Biochemist: The target is methylmalonyl-CoA epimerase, with this sequence: MDFGPITLDHIGIATENLDNGSPFWRLIGLTQGPHDERVGDQGVTTRFFSTDAGETRSPPKIELLEPTGPDTPIGRFLARRGPGVQQVCFRVGDLEGLIQHLMDHGVRMIDETPRQGAGGMRIAFVHPKSTGGVLVELSSKDEGA

The starting minibinder is: DEEDDEKAFDKFLEYRDLYEKGKISEEEFLKLVKELENDDFEEIFKKYGLGALTLAMLNYMYFRR

Backbone model:
Amino acid sequence: MDFGPITLDHIGIATENLDNGSPFWRLIGLTQGPHDERVGDQGVTTRFFSTDAGETRSPPKIELLEPTGPDTPIGRFLARRGPGVQQVCFRVGDLEGLIQHLMDHGVRMIDETPRQGAGGMRIAFVHPKSTGGVLVELSSKDEGA
Amino acid sequence: DEEDDEKAFDKFLEYRDLYEKGKISEEEFLKLVKELENDDFEEIFKKYGLGALTLAMLNYMYFRR
Repeated sequence: MDFGPITLDHIGIATENLDNGSPFWRLIGLTQGPHDERVGDQGVTTRFFSTDAGETRSPPKIELLEPTGPDTPIGRFLARRGPGVQQVCFRVGDLEGLIQHLMDHGVRMIDETPRQGAGGMRIAFVHPKSTGGVLVELSSKDEGA
Repeated sequence: DEEDDEKAFDKFLEYRDLYEKGKISEEEFLKLVKELENDDFEEIFKKYGLGALTLAMLNYMYFRR
């Protein structure tokens, strides 16, 4: 593997209401983050629940996504599909290399070059046709060094 | 159905590429998007930008089975 480690970052789950969508994740023992985060440029309020950290610095998370209104990406998802898994995100060391590798093997990309994402991340989405119907986000830290 | 939705989203991606390369104006881009889906996607683009529009179109067109 030339692309560095690949790890699960989060599973994004669309919900109409964060409070109604949270009880199960608390019941199985995930750790709720310190506060909800409004991502205004994506029209969502997010709440995350982290799996156990163990020795990892960045444990995988469940990330609940409540739309700020019906005319938002998550609002449109909810209108058509109802609550449910909206995306799965992996972190990867060499994002550009992985994208090229995927395209060389016939994988359809929504984003053929990285784009700016939330939280200082660079991202690229994989077309669900190539993933068996799942919206997959590939992410990497936007590191200058 | 699935094939029509896939074709519609693929067309959106084509228009997005033309827009990002400066080959069509924002007005022309939004007109083409509206022809794919007659809905308020212009509001999403203006409020939240191209990335949000892309995901909104995907969620609407591809997952609406």

Structural biologist: All the structures and binding outcomes here are computed predictions, not assay results.

Biochemist: The first round edits the binder with N38D. What happens?

Structural biologist: It is expected to make little difference. Neither Asn nor Asp at this loop position keeps a contact with the target, so the starting design remains the running best.

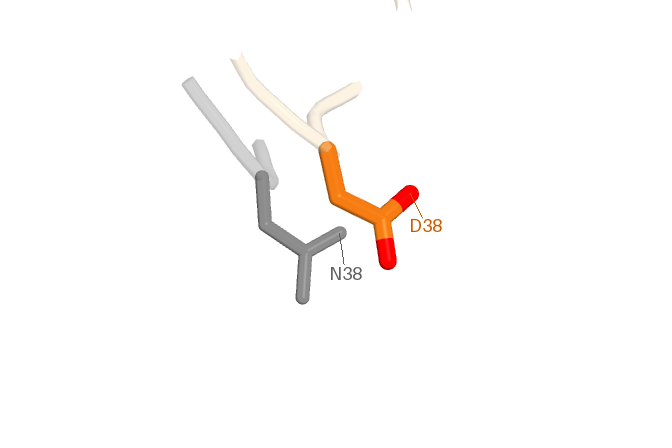
The N38D site, with the old side chain gray and the new one orange; target residues, blue in close-ups, are too distant to appear here. In every panel, a dashed line is a polar contact in that particular model; the text goes by what most predictions agree on, which may be fewer bonds.

Biochemist: What about L58F with N59K?

Structural biologist: That pair is expected to hurt. In helix 4, the binder's Leu58 rests against target Ile110, Pro128 and Leu135, while its Asn59 touches target Phe77 and hydrogen-bonds to the backbone of target Pro73. The variant cannot be placed reliably. Added bulk or charge may fit this largely nonpolar patch poorly, but neither edit can be blamed alone.

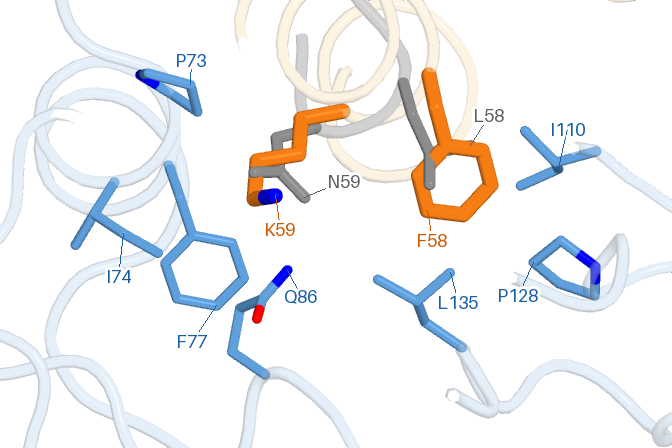
L58F and N59K, with target residues including Pro73, Phe77, Ile110, Pro128 and Leu135.

Biochemist: And D4E?

Structural biologist: Predicted binding stays about level. Neither acid engages the target from this spot in helix 1. Binder Asn59 picks up a contact with target Arg76, without evident benefit.

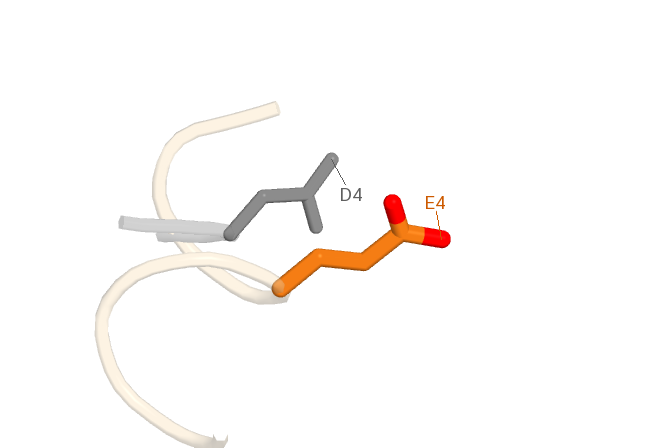
The D4E site, with no target residue near enough to draw.

Biochemist: How does D40S fare?

Structural biologist: It is expected to be neutral. The binder's loop residue Asp40 lies near target Asp71, and serine removes that like-charge pairing without forming a lasting contact. Any repulsion there seems to cost little.

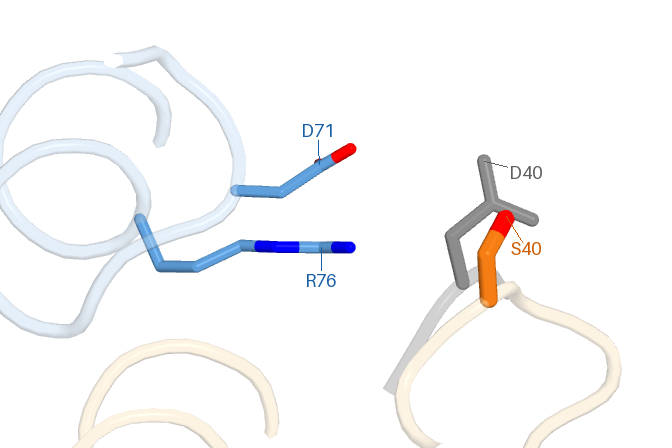
D40S, with target Asp71 and Arg76.

Biochemist: What does F63W do?

Structural biologist: Little change is expected. Just past helix 4, binder Phe63 lies against target Arg81 and Pro128. Tryptophan keeps both contacts and also reaches target Gly133, so the site appears to accept a larger ring without rewarding it.

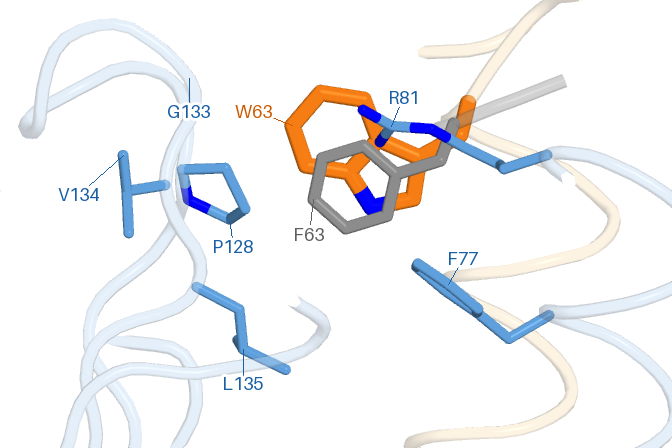
F63W, with target residues including Arg81, Pro128 and Gly133.

Biochemist: And F9E together with Y62N?

Structural biologist: Those are expected to hurt. Binder Phe9, in helix 1, covers target Ile110 and His127. Binder Tyr62, in helix 4, lies along target His127, Pro128 and Lys129 and hydrogen-bonds to that lysine's backbone. The variant's placement is uncertain. Trading two rings for smaller polar groups probably strips packing from this patch, though their separate effects are unknown.

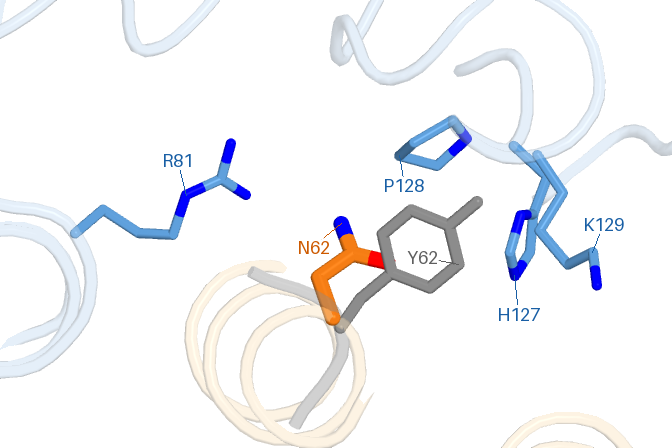
Y62N, with target Arg81, His127, Pro128 and Lys129.

Biochemist: Back at binder position 40, what about D40I?

Structural biologist: No real change is expected. The like charge beside target Asp71 goes, but the modelled complex is too uncertain to say what isoleucine touches. Neither the polar nor the hydrophobic replacement improves on the acid.

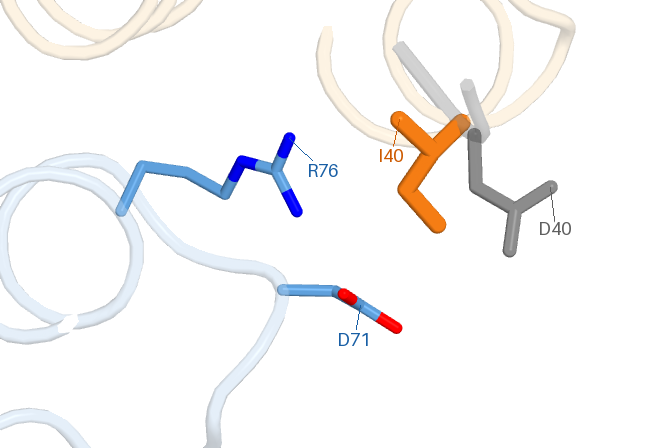
D40I, with target Asp71 and Arg76.

Biochemist: What happens with R16D?

Structural biologist: The edit is expected to hurt. From helix 1, binder Arg16 forms a salt bridge with target Asp111 and a hydrogen bond to the backbone of target Ile110, despite sitting near target Arg115. No dependable arrangement emerges for the variant, but aspartate is probably too short to reach those partners and would repel Asp111.

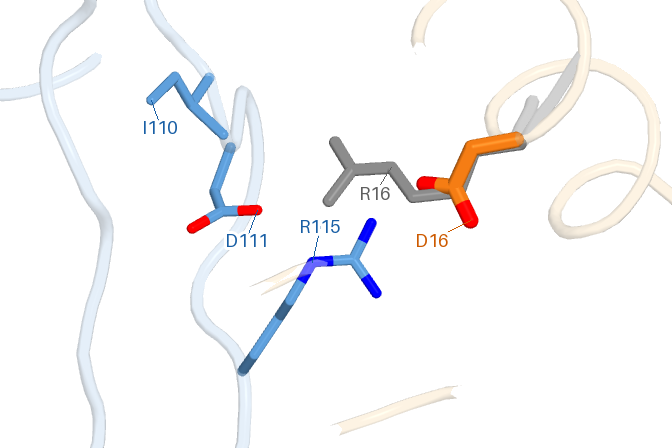
R16D laid onto the earlier design's pose, with target Ile110, Asp111 and Arg115.

Biochemist: And A52M?

Structural biologist: This is also expected to hurt. Binder Ala52, in helix 4, sits against target Pro73. Where methionine would settle is unclear; a long side chain may crowd a spot that suits a methyl group.

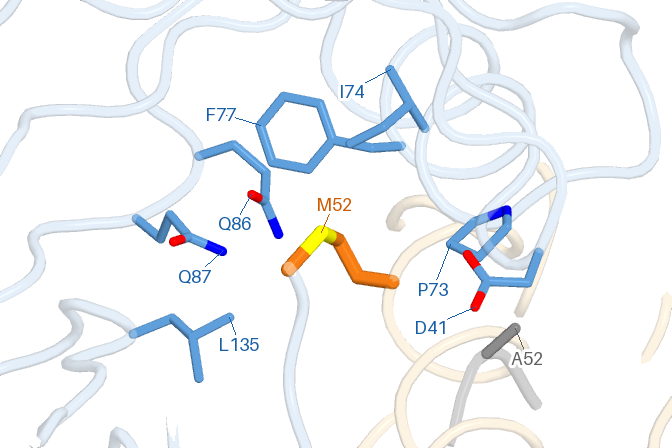
A52M laid onto the earlier design's pose, with target residues including Pro73, Phe77 and Gln86.

Biochemist: How about Y62W?

Structural biologist: It is expected to leave binding about the same. Tryptophan retains the tyrosine's contacts with target His127, Pro128 and Lys129, adds Gly133, and loses the hydrogen bond to the Lys129 backbone. That suggests aromatic packing may matter more here than the hydroxyl.

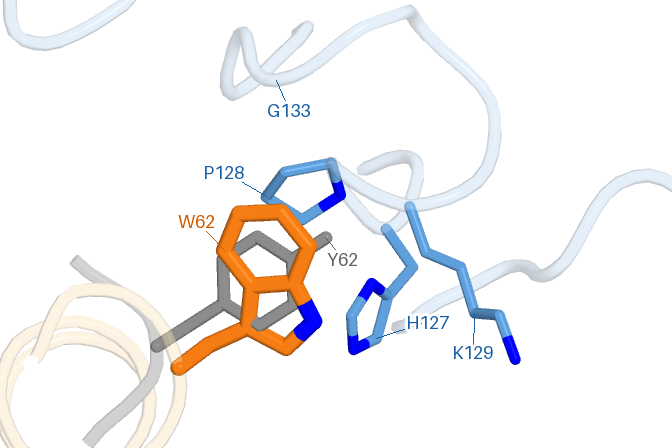
Y62W, with target His127, Pro128, Lys129 and Gly133.

Biochemist: What of D39H with I44K?

Structural biologist: Together they are expected to hurt, so the starting design is still the running best. The binder's loop residue Asp39 forms a salt bridge with target Arg76, and its Ile44, in helix 3, touches target Asp71 and Arg76. The new contacts cannot be trusted. Removing an acid and adding a positive charge near an arginine may be unfavorable, but this round cannot separate the two.

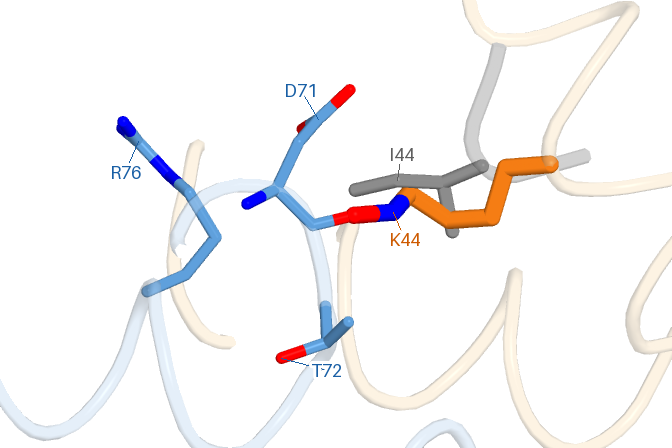
I44K, with target Asp71, Thr72 and Arg76.

Biochemist: And F41L with G51I?

Structural biologist: This pair is expected to help, and it becomes the running best. The binder's loop residue Phe41 leans on target Arg76, which leucine only grazes. In helix 4, binder Gly51 has no lasting contact, whereas isoleucine reaches target Arg115. Binder Tyr62 loses its hydrogen bond to target Lys129. New packing, or a steadier helix without glycine, could explain the gain, although neither edit is tested alone.

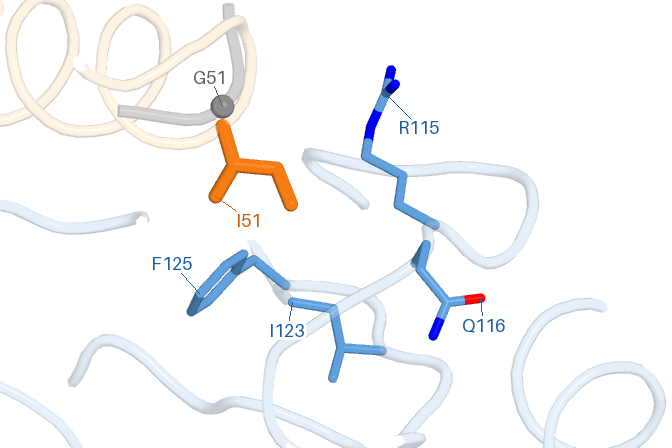
G51I, with target Arg115, Gln116, Ile123 and Phe125.

Biochemist: What does M61F do on that design?

Structural biologist: It is expected to help a great deal and is carried forward. Yet neither side chain at this helix 4 position holds a contact with the target. Elsewhere, binder Asp39 gains a backbone hydrogen bond with target Arg76 and a salt bridge with target Arg80, and binder Leu41 settles against Arg76. Binder Arg64 no longer sits near the like charge of target Arg80. However, binder Glu6 loses its salt bridge with target Arg108, and binder Ala52 leaves target Pro73. The ring may alter how the helices sit, but the contacts do not clearly explain so large a gain.

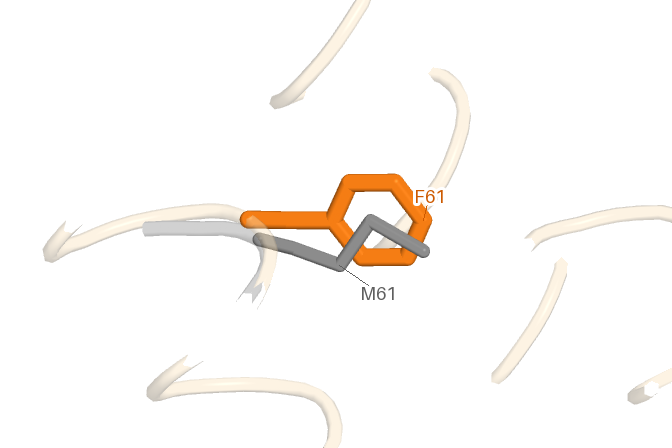
The M61F site, with no target residue near enough to draw.

Biochemist: How does I51K fare?

Structural biologist: It is expected to hurt, so isoleucine stays. Lysine exchanges the contact with target Arg115 for contacts with target Ile123 and Phe125. A positive charge beside nonpolar residues and an arginine is plausibly a poor match.

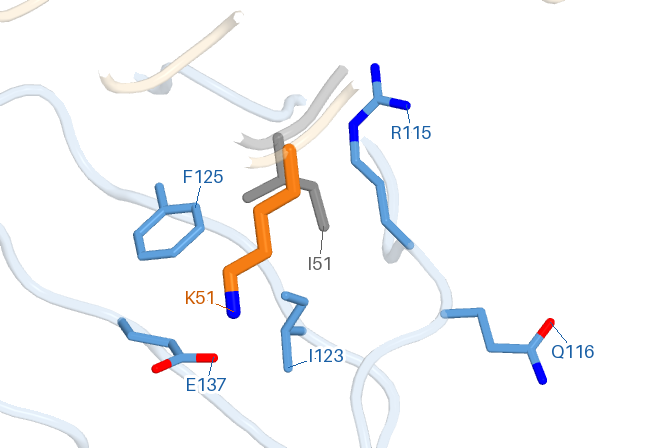
I51K, with target residues including Arg115, Ile123 and Phe125.

Biochemist: And L55F?

Structural biologist: That edit is expected to hurt as well, and is dropped. Both side chains reach from helix 4 to target Phe125 and Leu135. With the ring, binder Leu13 meets target Ile110 and binder Ala52 regains target Pro73, while binder Asp39 loses its new bonds to target Arg76 and Arg80, and binder Leu41 leaves Arg76. The extra bulk may shift the binder into a less favorable seat.

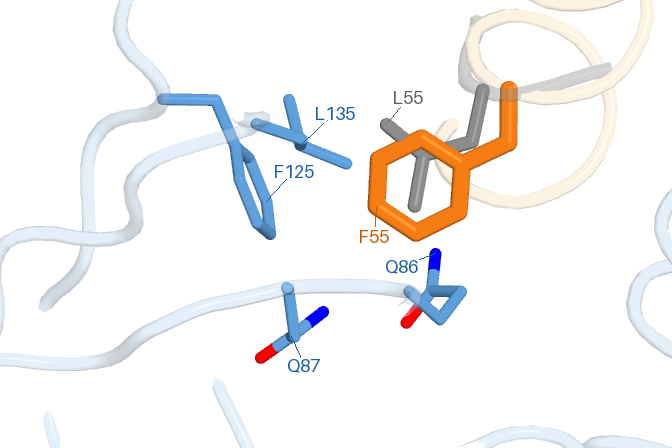
L55F, with target Gln86, Gln87, Phe125 and Leu135.

Biochemist: What about I44Y?

Structural biologist: It is expected to help and joins the running best. Binder Ile44 by now touches target Thr72, Pro73 and Arg76; tyrosine keeps those and adds Asp71. A broad ring with a polar tip may suit this partly charged surface. Binder Asp39 and Leu41 lose the same contacts as with L55F, so those appear dispensable and are unlikely to explain that round alone.

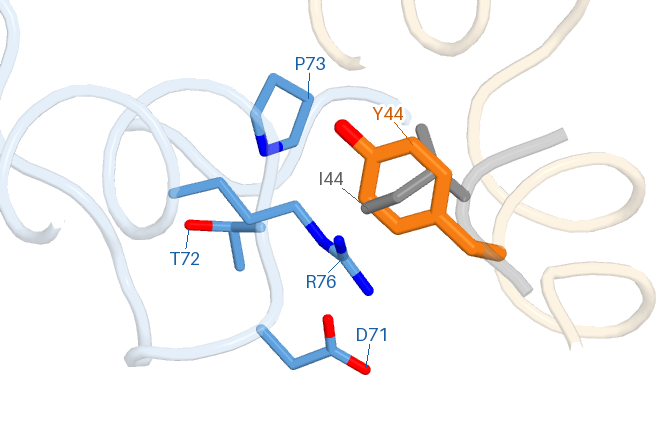
I44Y, with target Asp71, Thr72, Pro73 and Arg76.

Biochemist: Which design is best overall?

Structural biologist: The one carrying F41L, I44Y, G51I and M61F. It is predicted to bind far better than the start, with a confidently modelled interface. Its sequence is: DEEDDEKAFDKFLEYRDLYEKGKISEEEFLKLVKELENDDLEEYFKKYGLIALTLAMLNYFYFRR

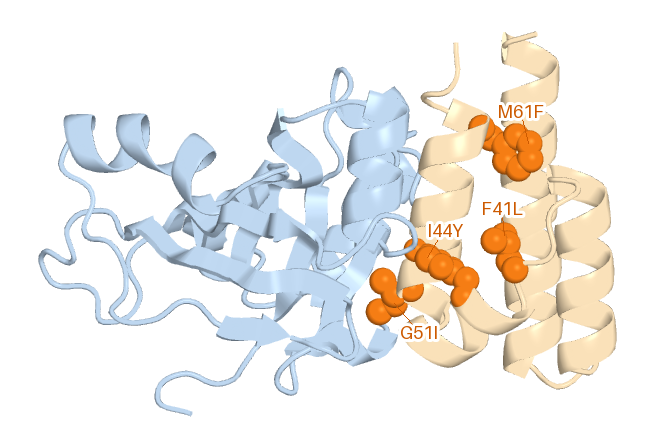
The final complex, with the target pale blue, the binder pale orange and the side chains that differ from the start as orange spheres.

Biochemist: So what does this target want from a binder?

Structural biologist: The predictions favor an aliphatic face on helix 4: binder Ile51 against target Arg115 and Phe125, binder Leu55 against target Phe125 and Leu135, and binder Leu58 against target Ile110, His127 and Pro128. Aromatics surround it. Binder Tyr44 and Tyr48 cover the region around target Thr72 and Pro73, binder Phe9, Tyr62 and Phe63 flank target His127 and Pro128, and binder Tyr60 meets target Arg80. Tryptophan is tolerated at binder position 62 or 63.

On helix 1, they favor complementary charges, with binder Glu6, Asp10, Arg16 and Glu20 pairing with target Lys129, Arg108, Asp111 and Arg115, respectively. They also strongly favor binder Phe61, although it has no steady target contact.

They disfavor aspartate at binder position 16, lysine at 51, methionine at 52 and phenylalanine at 55. The pairs L58F with N59K, F9E with Y62N, and D39H with I44K are also predicted to weaken binding.